A VOC domain-containing protein from bacteria poses a problem of mixed chemistry. The site combines a strand with exposed backbone, hydrophobic side chains and many acidic groups. A binder has to cover the greasy parts while compensating any polar group it takes away from water. Here a 64-residue minibinder is varied by swaps, and each candidate is compared with the template, the best design up to that point. All structures and binding effects below are inferred by computation, not observed.

The target sequence: MIDLQQTYHTGVLVPCIEAATRELPIAWCEVQDFVIPVWTSEHRQLTELRLKYTYAKEGPHRIELIEGEPGSFWDGAAHPGVHHIGVWADDVGVQTQQCVEAGWVVELAGQSPEDGYGVFSYLRSPAGFRVELVEAGSETIF

The starting binder: MEREYVTYKVTAERDGLTVNITLAFDVETMTPEQVDKQIAYHVEAGFAAAARRRRRRERRRRRR

Co-folded model of the target and the binder:
């Protein structure tokens, strides 16, 4: 399921990345800004969402700042604050399905459930935890 | 069209595995190097997941 020893980031939604990095003036990675098709439980189909983010440059645990578009899953203007814990996963599809069988709900994933969730998924527990599982890859995209 | 994002549809094949991804990047914010790193990450993660799935199928076929 979830291996908390593999926790590597805390995701924080912010209204504006530039303002947030000025408030916490540590070393930040270059900002990433792209549109990705994702499956969401709200729409139950692939939907294109904008993802704008940066990571703290130093680890082992990193803060991730996310500035998402209004109304989206990552809307930092409407819901600023801590959003999720990020955990490396060896097999996102299997581990996501294990969480679902344990009563967690998939809020967003890189692919549909029938296609195996892709390489990342966001899971909400009955108690209200939100965990992002991210497929461990050969390269880190900070 | 007046979109700021450039779309990349990538098909990659390695060792009998296939990865298909679509990503769009804000090229005013992101450099070609950043775009390439994002594409490479998603391709490599896709191959890793596909390889693990194939290994599990092969182990199951070998059991008695």
């Amino acid at each position: 399921m979830i291996d908390l020893q593999q926790t590597y980031h805390t995701g924080v939604l912010v209204p504006c990345i530039e303002a947030a990095t000025r408030e916490l003036p540590i070393a930040w990675c270059e900002v990433q800004d792209f549109v990705i098709p994702v499956w969401t439980s709200e729409h139950r189909q692939l939907t294109e969402l904008r993802l704008k983010y940066t990571y703290a440059k130093e680890g082992p645990h990193r803060i991730e700042l996310i500035e998402g578009e209004p109304g989206s899953f990552w809307d930092g203007a409407a819901h600023p604050g801590v959003h999720h814990i990020g955990v490396w996963a060896d097999d996102v599809g299997v581990q996501t399905q294990q969480c679902v069988e344990a009563g967690w709900v998939v809020e967003l994933a890189g692919q549909s459930p029938e296609d195996g969730y892709g390489v990342f998924s966001y899971l909400r527990s009955p108690a209200g935890f939100r965990v992002e599982l991210v497929e461990a890859g050969s390269e880190t995209i900070f | 069209m007046e979109r700021e994002y450039v779309t990349y549809k990538v098909t990659a094949e390695r060792d009998g595995l296939t990865v298909n991804i679509t990503l769009a990047f804000d090229v005013e914010t992101m450099t070609p190097e950043q775009v390439d790193k994002q594409i490479a990450y998603h391709v490599e993660a896709g191959f890793a997941a596909a390889a693990r799935r194939r290994r599990r199928r092969e182990r199951r076929r070998r059991r008695r």

In the starting model, the binder's second strand pairs with the target's backbone at Asp33 and Val35. Binder Tyr5, Leu23 and Phe25 cover the target's Phe34, Val35 and Ile36. The binder's helix runs from the target's Glu30 past Ile141 toward Val119 and Glu135.

## Candidate 1: E44M

The predicted binding outcome for E44M, with the template as the point of comparison, is a wash. Neither glutamate nor methionine at this helix position keeps a lasting hold on the target, so the added hydrophobic surface apparently goes unused. The starting binder remains the template.

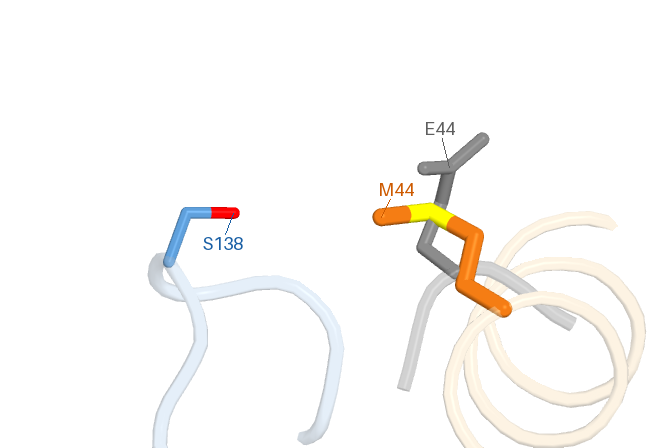
E44M near the target's Ser138, with the old side chain gray, the new one orange and the target's residues blue. These views use one predicted model apiece and draw its polar contacts as dashes; the text follows the consensus of the predictions, so the two can differ.

## Candidate 2: R56G

Once R56G is made, the binder is expected to grip the target about as tightly as the template does. Arg56, far along the binder's helix, has no persistent partner in this model, and glycine finds none either. The swap is not kept.

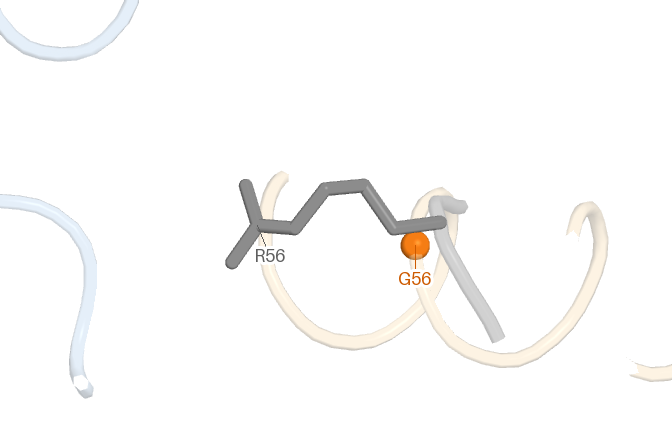
R56G, with the old binder laid onto the new pose and no target residue near enough to draw.

## Candidate 3: A24L, Y41E, A49V

Were the binder to take on A24L, Y41E and A49V, the predicted result would be a loss of binding. In the template, binder Ala24 pairs with the target's Val35 backbone, Tyr41 leans on the target's Ile141, and Ala49 is free. The candidate cannot be placed reliably. Trading an aromatic ring for a carboxylate near an acidic surface may hurt, but no single swap can be blamed, and none is kept.

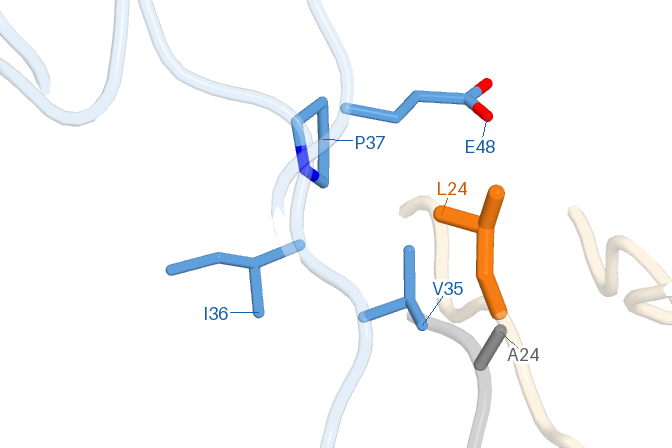
A24L beside the target's Val35, Ile36, Pro37 and Glu48.

## Candidate 4: Q34M

For Q34M, the computed outcome is a gain over the template. Gln34, early in the binder's helix, hydrogen-bonds to the target's Glu30 and the backbone of Val31. Methionine gives up these bonds and simply rests against Glu30. Exposed hydrogen bonds compete with water, so nonpolar contact may be worth more here. Met34 joins the template.

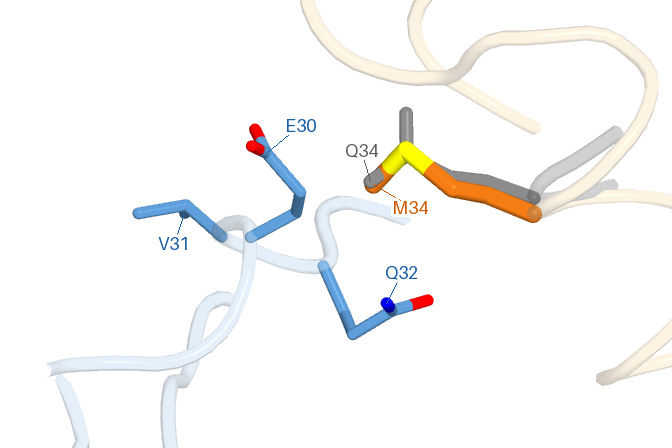
Q34M with the target's Glu30, Val31 and Gln32.

## Candidate 5: A24F

With A24F made, the binder is predicted to hold the target far more loosely than the template does. Binder Ala24 bonds to the target's Val35 through its backbone, and with phenylalanine no trustworthy binding geometry emerges. A rigid ring may disturb the strand pairing, though there are no new contacts to confirm this. Alanine stays.

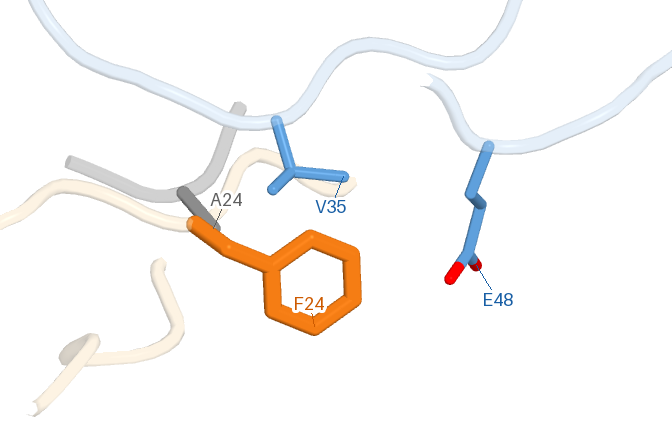
A24F next to the target's Val35 and Glu48.

## Candidate 6: Q38Y

Were the binder to adopt Q38Y, the modelled result would be a large loss of binding. Gln38, on the binder's helix, hydrogen-bonds to the target's Gln32 and Tyr53 while lying against Phe34. The tyrosine variant has no dependable placement. Its ring probably cannot reproduce the reach and bonding geometry of the amide, and the swap is dropped.

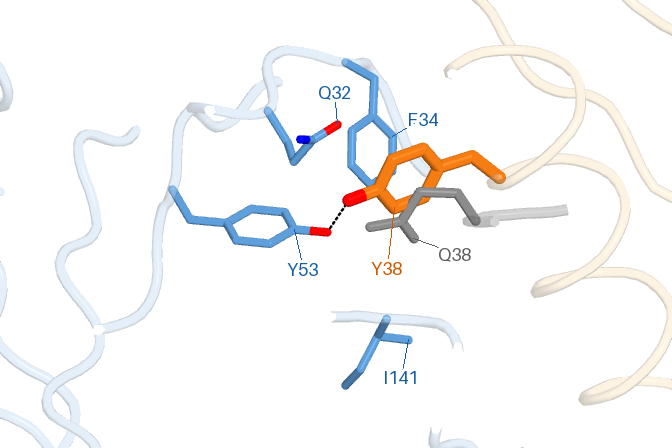
Q38Y among the target's Gln32, Phe34, Tyr53 and Ile141.

## Candidate 7: R3K, A49E, R56Y

The predicted outcome for R3K, A49E and R56Y together is a draw with the template. Lys3, in a binder loop, keeps arginine's salt bridge to the target's Asp33 but sits near the positive Arg50 and Lys52. Glu49 touches the target's Gly118, where alanine grazed Val119 and Glu135. Tyr56 loses the contacts with the target's Asp91 and Val94 that Arg56 makes in this template. The effects may be small or may cancel, and the template stands.

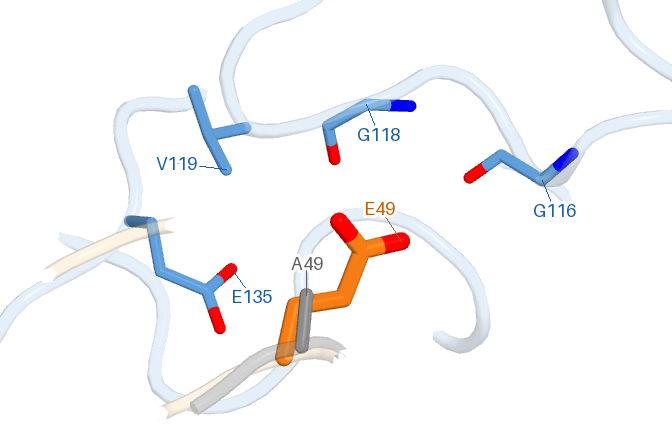
A49E with the target's Gly116, Gly118, Val119 and Glu135.

## Candidate 8: R53Q

After R53Q, the binder should grip about as tightly as the template, by prediction. At this helix position, both arginine and glutamine hydrogen-bond to the backbone of the target's Asp115. A neutral donor can make that bond, so the charge seems dispensable. The template keeps Arg53.

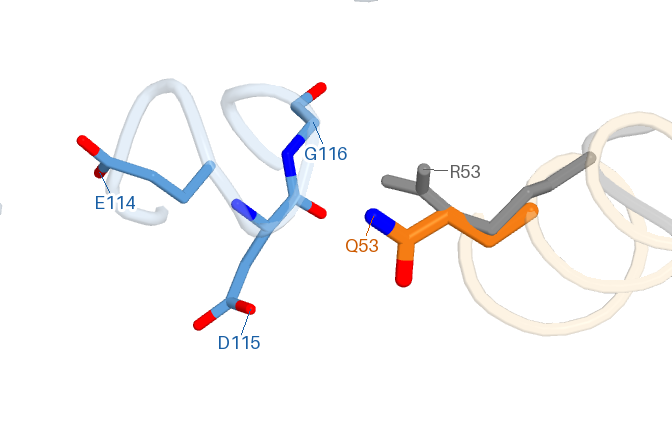
R53Q beside the target's Glu114, Asp115 and Gly116.

## Candidate 9: D26N

Were the binder to take on D26N, the computed result would be an improvement in binding. Asp26, on the binder's second strand, pairs with the backbone of the target's Asp33, which brings their negative side chains together. Asparagine preserves the pairing and adds a hydrogen bond to Asp33. A nearly identical shape thus appears to turn repulsion into attraction. Asn26 is carried forward.

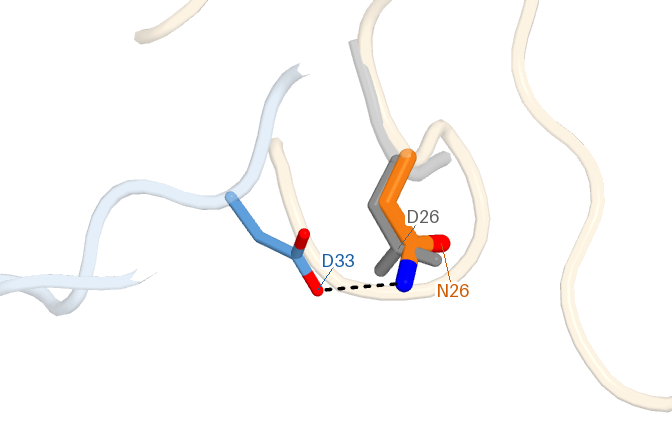
D26N facing the target's Asp33.

## Candidate 10: A40P, R52K, R53D

Set against the template, A40P, R52K and R53D give a predicted loss. Binder Arg52 forms a salt bridge with the target's Glu135 and bonds to the backbone of Asp90 and Ala136, whereas Lys52 reaches only the Gly116 backbone. Asp53 brings a negative charge near the target's Asp115. Pro40, like the alanine before it, stays off the target, but proline can distort a helix. Any of these could contribute, and all are discarded.

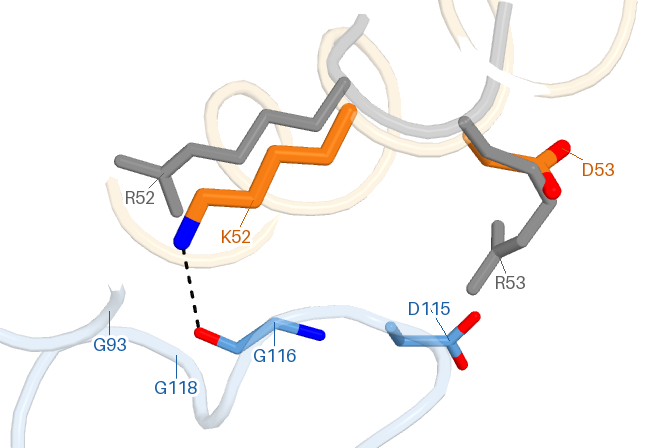
R52K and R53D near the target's Gly93, Asp115, Gly116 and Gly118, with the old binder laid onto the new pose.

## Candidate 11: T22I, Q38V, R56Y

Once T22I, Q38V and R56Y are made, the binder is expected to grip far more loosely than the template. Binder position 22 only skims the target as either residue. Val38 still meets the target's Phe34 but cannot make glutamine's hydrogen bonds to Gln32 and Tyr53, while Tyr56 forfeits the salt bridge to Asp91. Since R56Y also appears in the neutral candidate 7, Q38V is the likeliest cause, though it is not isolated. Nothing is kept.

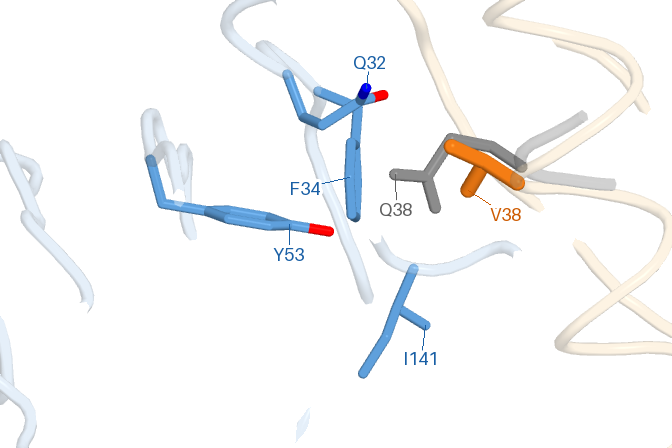
Q38V with the target's Gln32, Phe34, Tyr53 and Ile141.

## Candidate 12: A49V

If the binder takes on A49V alone, the predicted result is better binding. Alanine and valine at this helix position both touch the target's Glu135, and valine may fill the space more fully. Elsewhere, binder Ala40 gains contact with the target's Glu139, and Arg52 a salt bridge with Asp91. Val49 enters the template, although it was part of the losing candidate 3: a group's result is no verdict on each member.

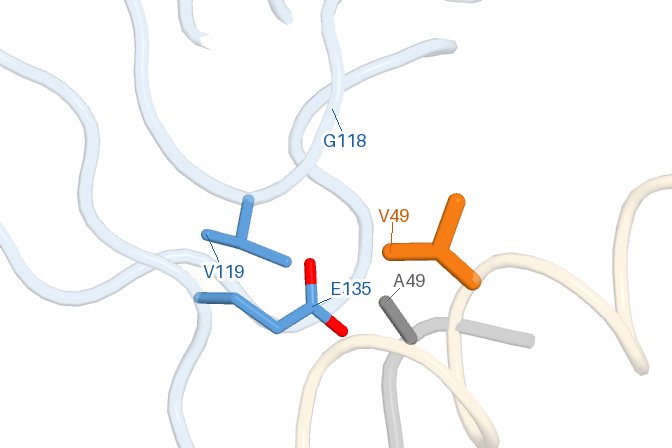
A49V against the target's Gly118, Val119 and Glu135.

## Candidate 13: A45M

The modelled outcome for A45M, relative to the template, is a large loss. Binder Ala45 fits against the target's Val119 and Glu135. Methionine keeps only Glu135, and the binder shifts. Its Ala40 and Glu44 leave the target's Glu139, and Tyr41 loses a hydrogen bond to the Glu135 backbone. In this setting the longer side chain seems to displace the helix, and it is not adopted.

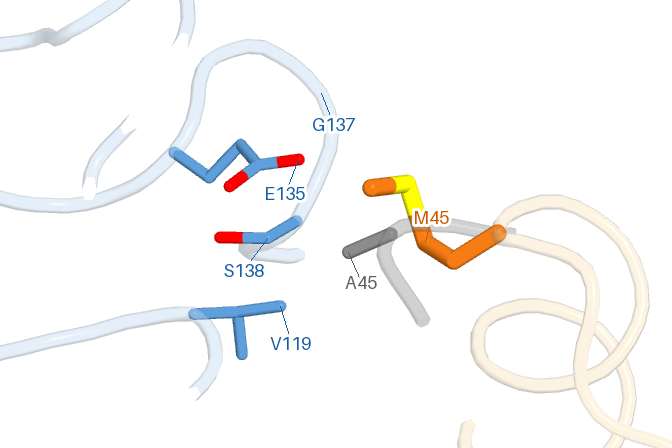
A45M near the target's Val119, Glu135, Gly137 and Ser138.

## Candidate 14: Q38A

With Q38A in place, the binder's predicted grip is far looser than the template's. Alanine scarcely reaches the target's Gln32, losing glutamine's hydrogen bonds to Gln32 and Tyr53 and its contact with Phe34. Since both a smaller and a larger residue fare badly, the position appears to need the amide's particular fit. Gln38 stays.

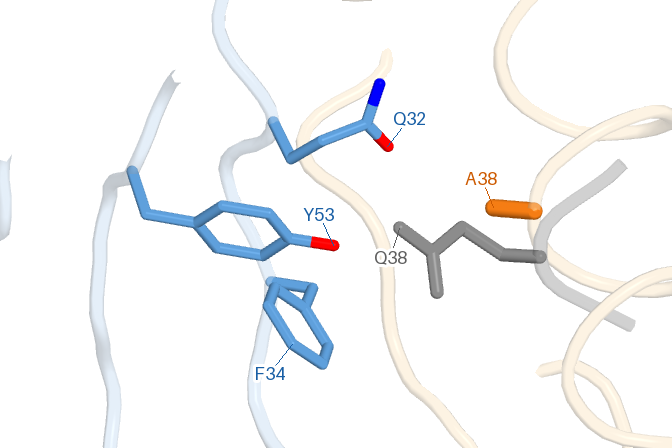
Q38A with the target's Gln32, Phe34 and Tyr53.

## Candidate 15: A24M, K37R, A45M

Were the binder to acquire A24M, K37R and A45M, the computed result would be weaker binding. Met24 keeps the strand pairing and touches the target's Val35 and Glu48, so a longer side chain can fit there. Arg37 exchanges lysine's contacts with the target's Thr140 and Phe142 for a salt bridge to Glu30. Met45 retains alanine's partners, but the same neighboring helix contacts vanish as in candidate 13, which casts suspicion on it. The template is unchanged.

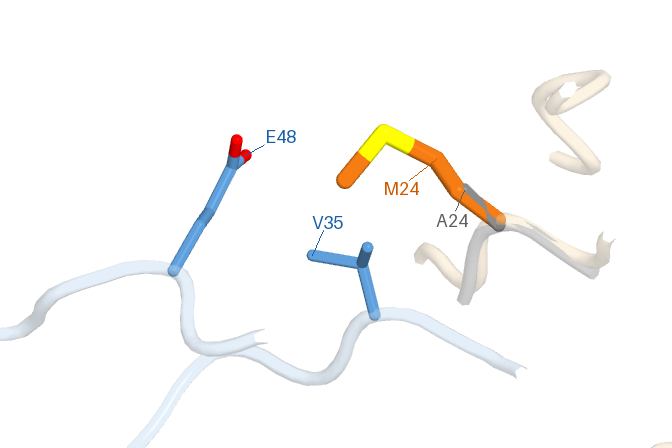
A24M beside the target's Val35 and Glu48.

## Candidate 16: M34R

For M34R, the predicted comparison with the template is a wash. Like methionine, arginine lies against the target's Glu30, and it adds a salt bridge there, contact with Gln32 and a hydrogen bond to the Phe142 backbone. However, binder Lys37 loses its own bond to that backbone. This exchange, plus the cost of shedding water, may offset the additions. Met34 remains.

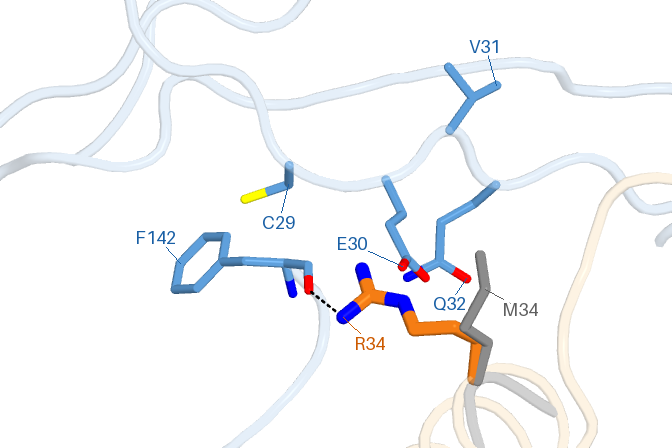
M34R with the target's Cys29, Glu30, Val31, Gln32 and Phe142.

## Candidate 17: A45M, R52K, R53Q

Once A45M, R52K and R53Q are made, the binder is predicted to grip more tightly than the template does. Met45 now covers the target's Gly137 as well as Val119 and Glu135. Lys52 gives up arginine's salt bridge to the target's Asp91 but keeps Glu135 and the Asp90 backbone, and Gln53 keeps the bond to the Asp115 backbone.

Methionine alone was strongly unfavorable, so context matters. Perhaps the smaller residues at 52 and 53 let the helix settle around it, though the contacts do not establish this. All three swaps enter the template together.

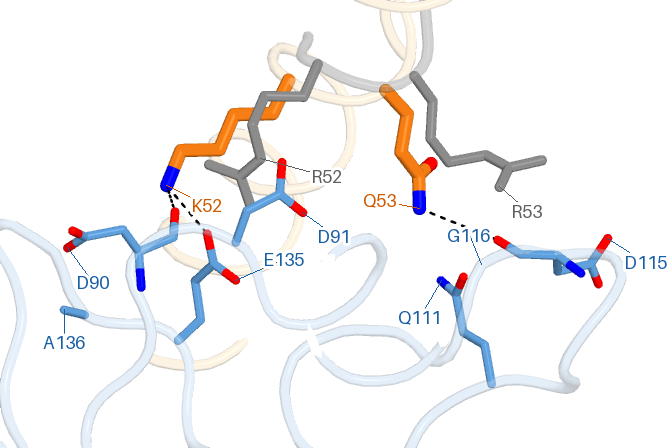
R52K and R53Q with the target's Asp90, Asp91, Gln111, Asp115, Gly116, Glu135 and Ala136.

## Candidate 18: Y5F

Were the binder to take on Y5F, no real change in binding would be expected. Tyr5, on its first strand, hydrogen-bonds to the target's Asp33 and Arg50. Phenylalanine loses those bonds but still lies against Asp33, Phe34 and Val35, and touches Arg50. The ring seems to matter more than the hydroxyl. Tyr5 is retained.

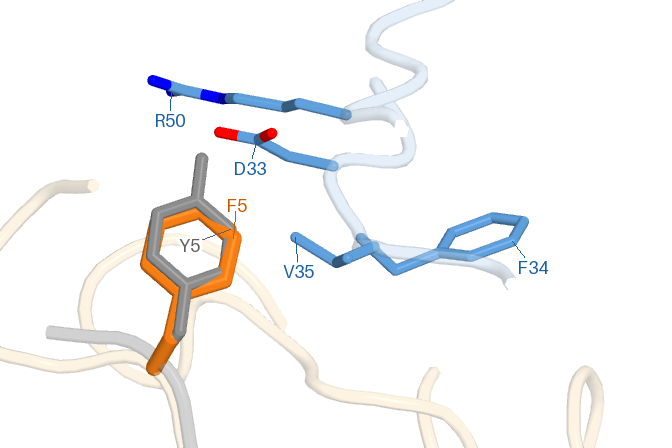
Y5F against the target's Asp33, Phe34, Val35 and Arg50.

## Candidate 19: A24W, Q38W, V49H

The computed outcome for A24W, Q38W and V49H is a large loss against the template. Trp24 preserves the pairing with the target's Val35. Trp38 still bonds to the target's Gln32 but no longer to Tyr53, and His49 leaves valine's place by Gly118, Val119 and Glu135 for Gln111 and Asp115. The binder shifts, and its Leu23 loses the target's Phe34 and Ile36. The combined bulk probably unseats it, and these swaps are dropped.

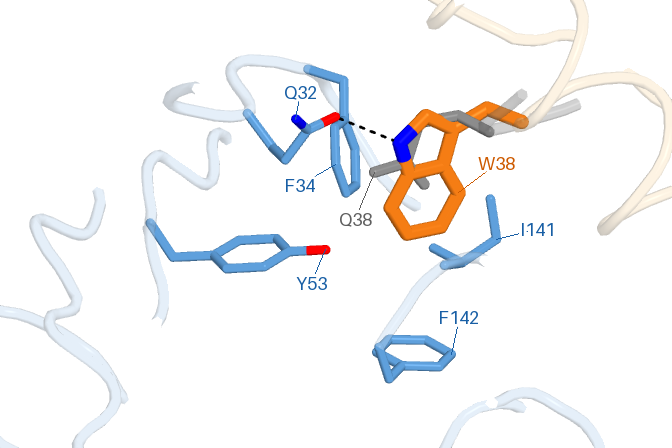
Q38W among the target's Gln32, Phe34, Tyr53, Ile141 and Phe142.

## What the target asks of a binder

The best design is candidate 17, which carries D26N, Q34M, A45M, A49V, R52K and R53Q. Its interface is modelled with confidence, and its predicted binding is far better than that of the starting binder.

Its sequence: MEREYVTYKVTAERDGLTVNITLAFNVETMTPEMVDKQIAYHVEMGFAVAAKQRRRRERRRRRR

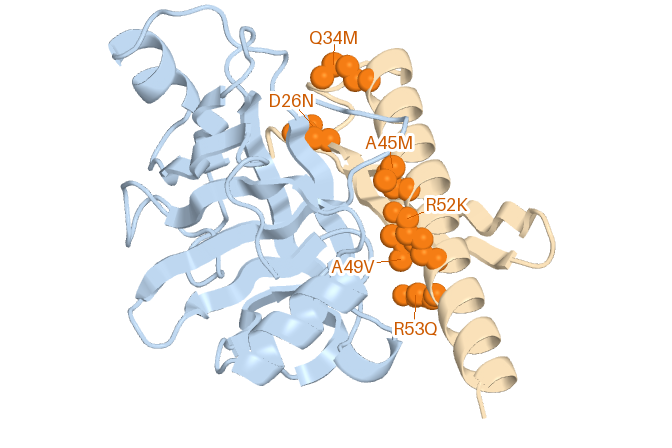
The final complex, with the target pale blue, the binder pale orange and the side chains that differ from the start as orange spheres.

On the binder's strands, the predictions favor backbone pairing with the target's Asp33 and Val35, a small alanine at 24 and a neutral amide at 26. An aromatic ring at 5, together with Leu23 and Phe25, covers the hydrophobic patch around the target's Phe34.

On the helix, the clearest preference is for glutamine at 38, bonded to the target's Gln32 and Tyr53. Methionine or arginine suits position 34 beside the target's Glu30, and Tyr41 covers the target's Ile141. Valine is favored at 49, near the target's Val119 and Glu135. Methionine at 45 is favored only in the company of Lys52 and Gln53, which supply a positive charge for the target's Glu135 and a donor for the Asp115 backbone.

The predictions argue against replacing Gln38, putting phenylalanine at 24, enlarging position 45 on its own, and setting an acid against the target's Asp33 or, less certainly, Asp115. They favor side chains that fit without moving the binder, since extra contacts alone do not reliably improve the computed binding.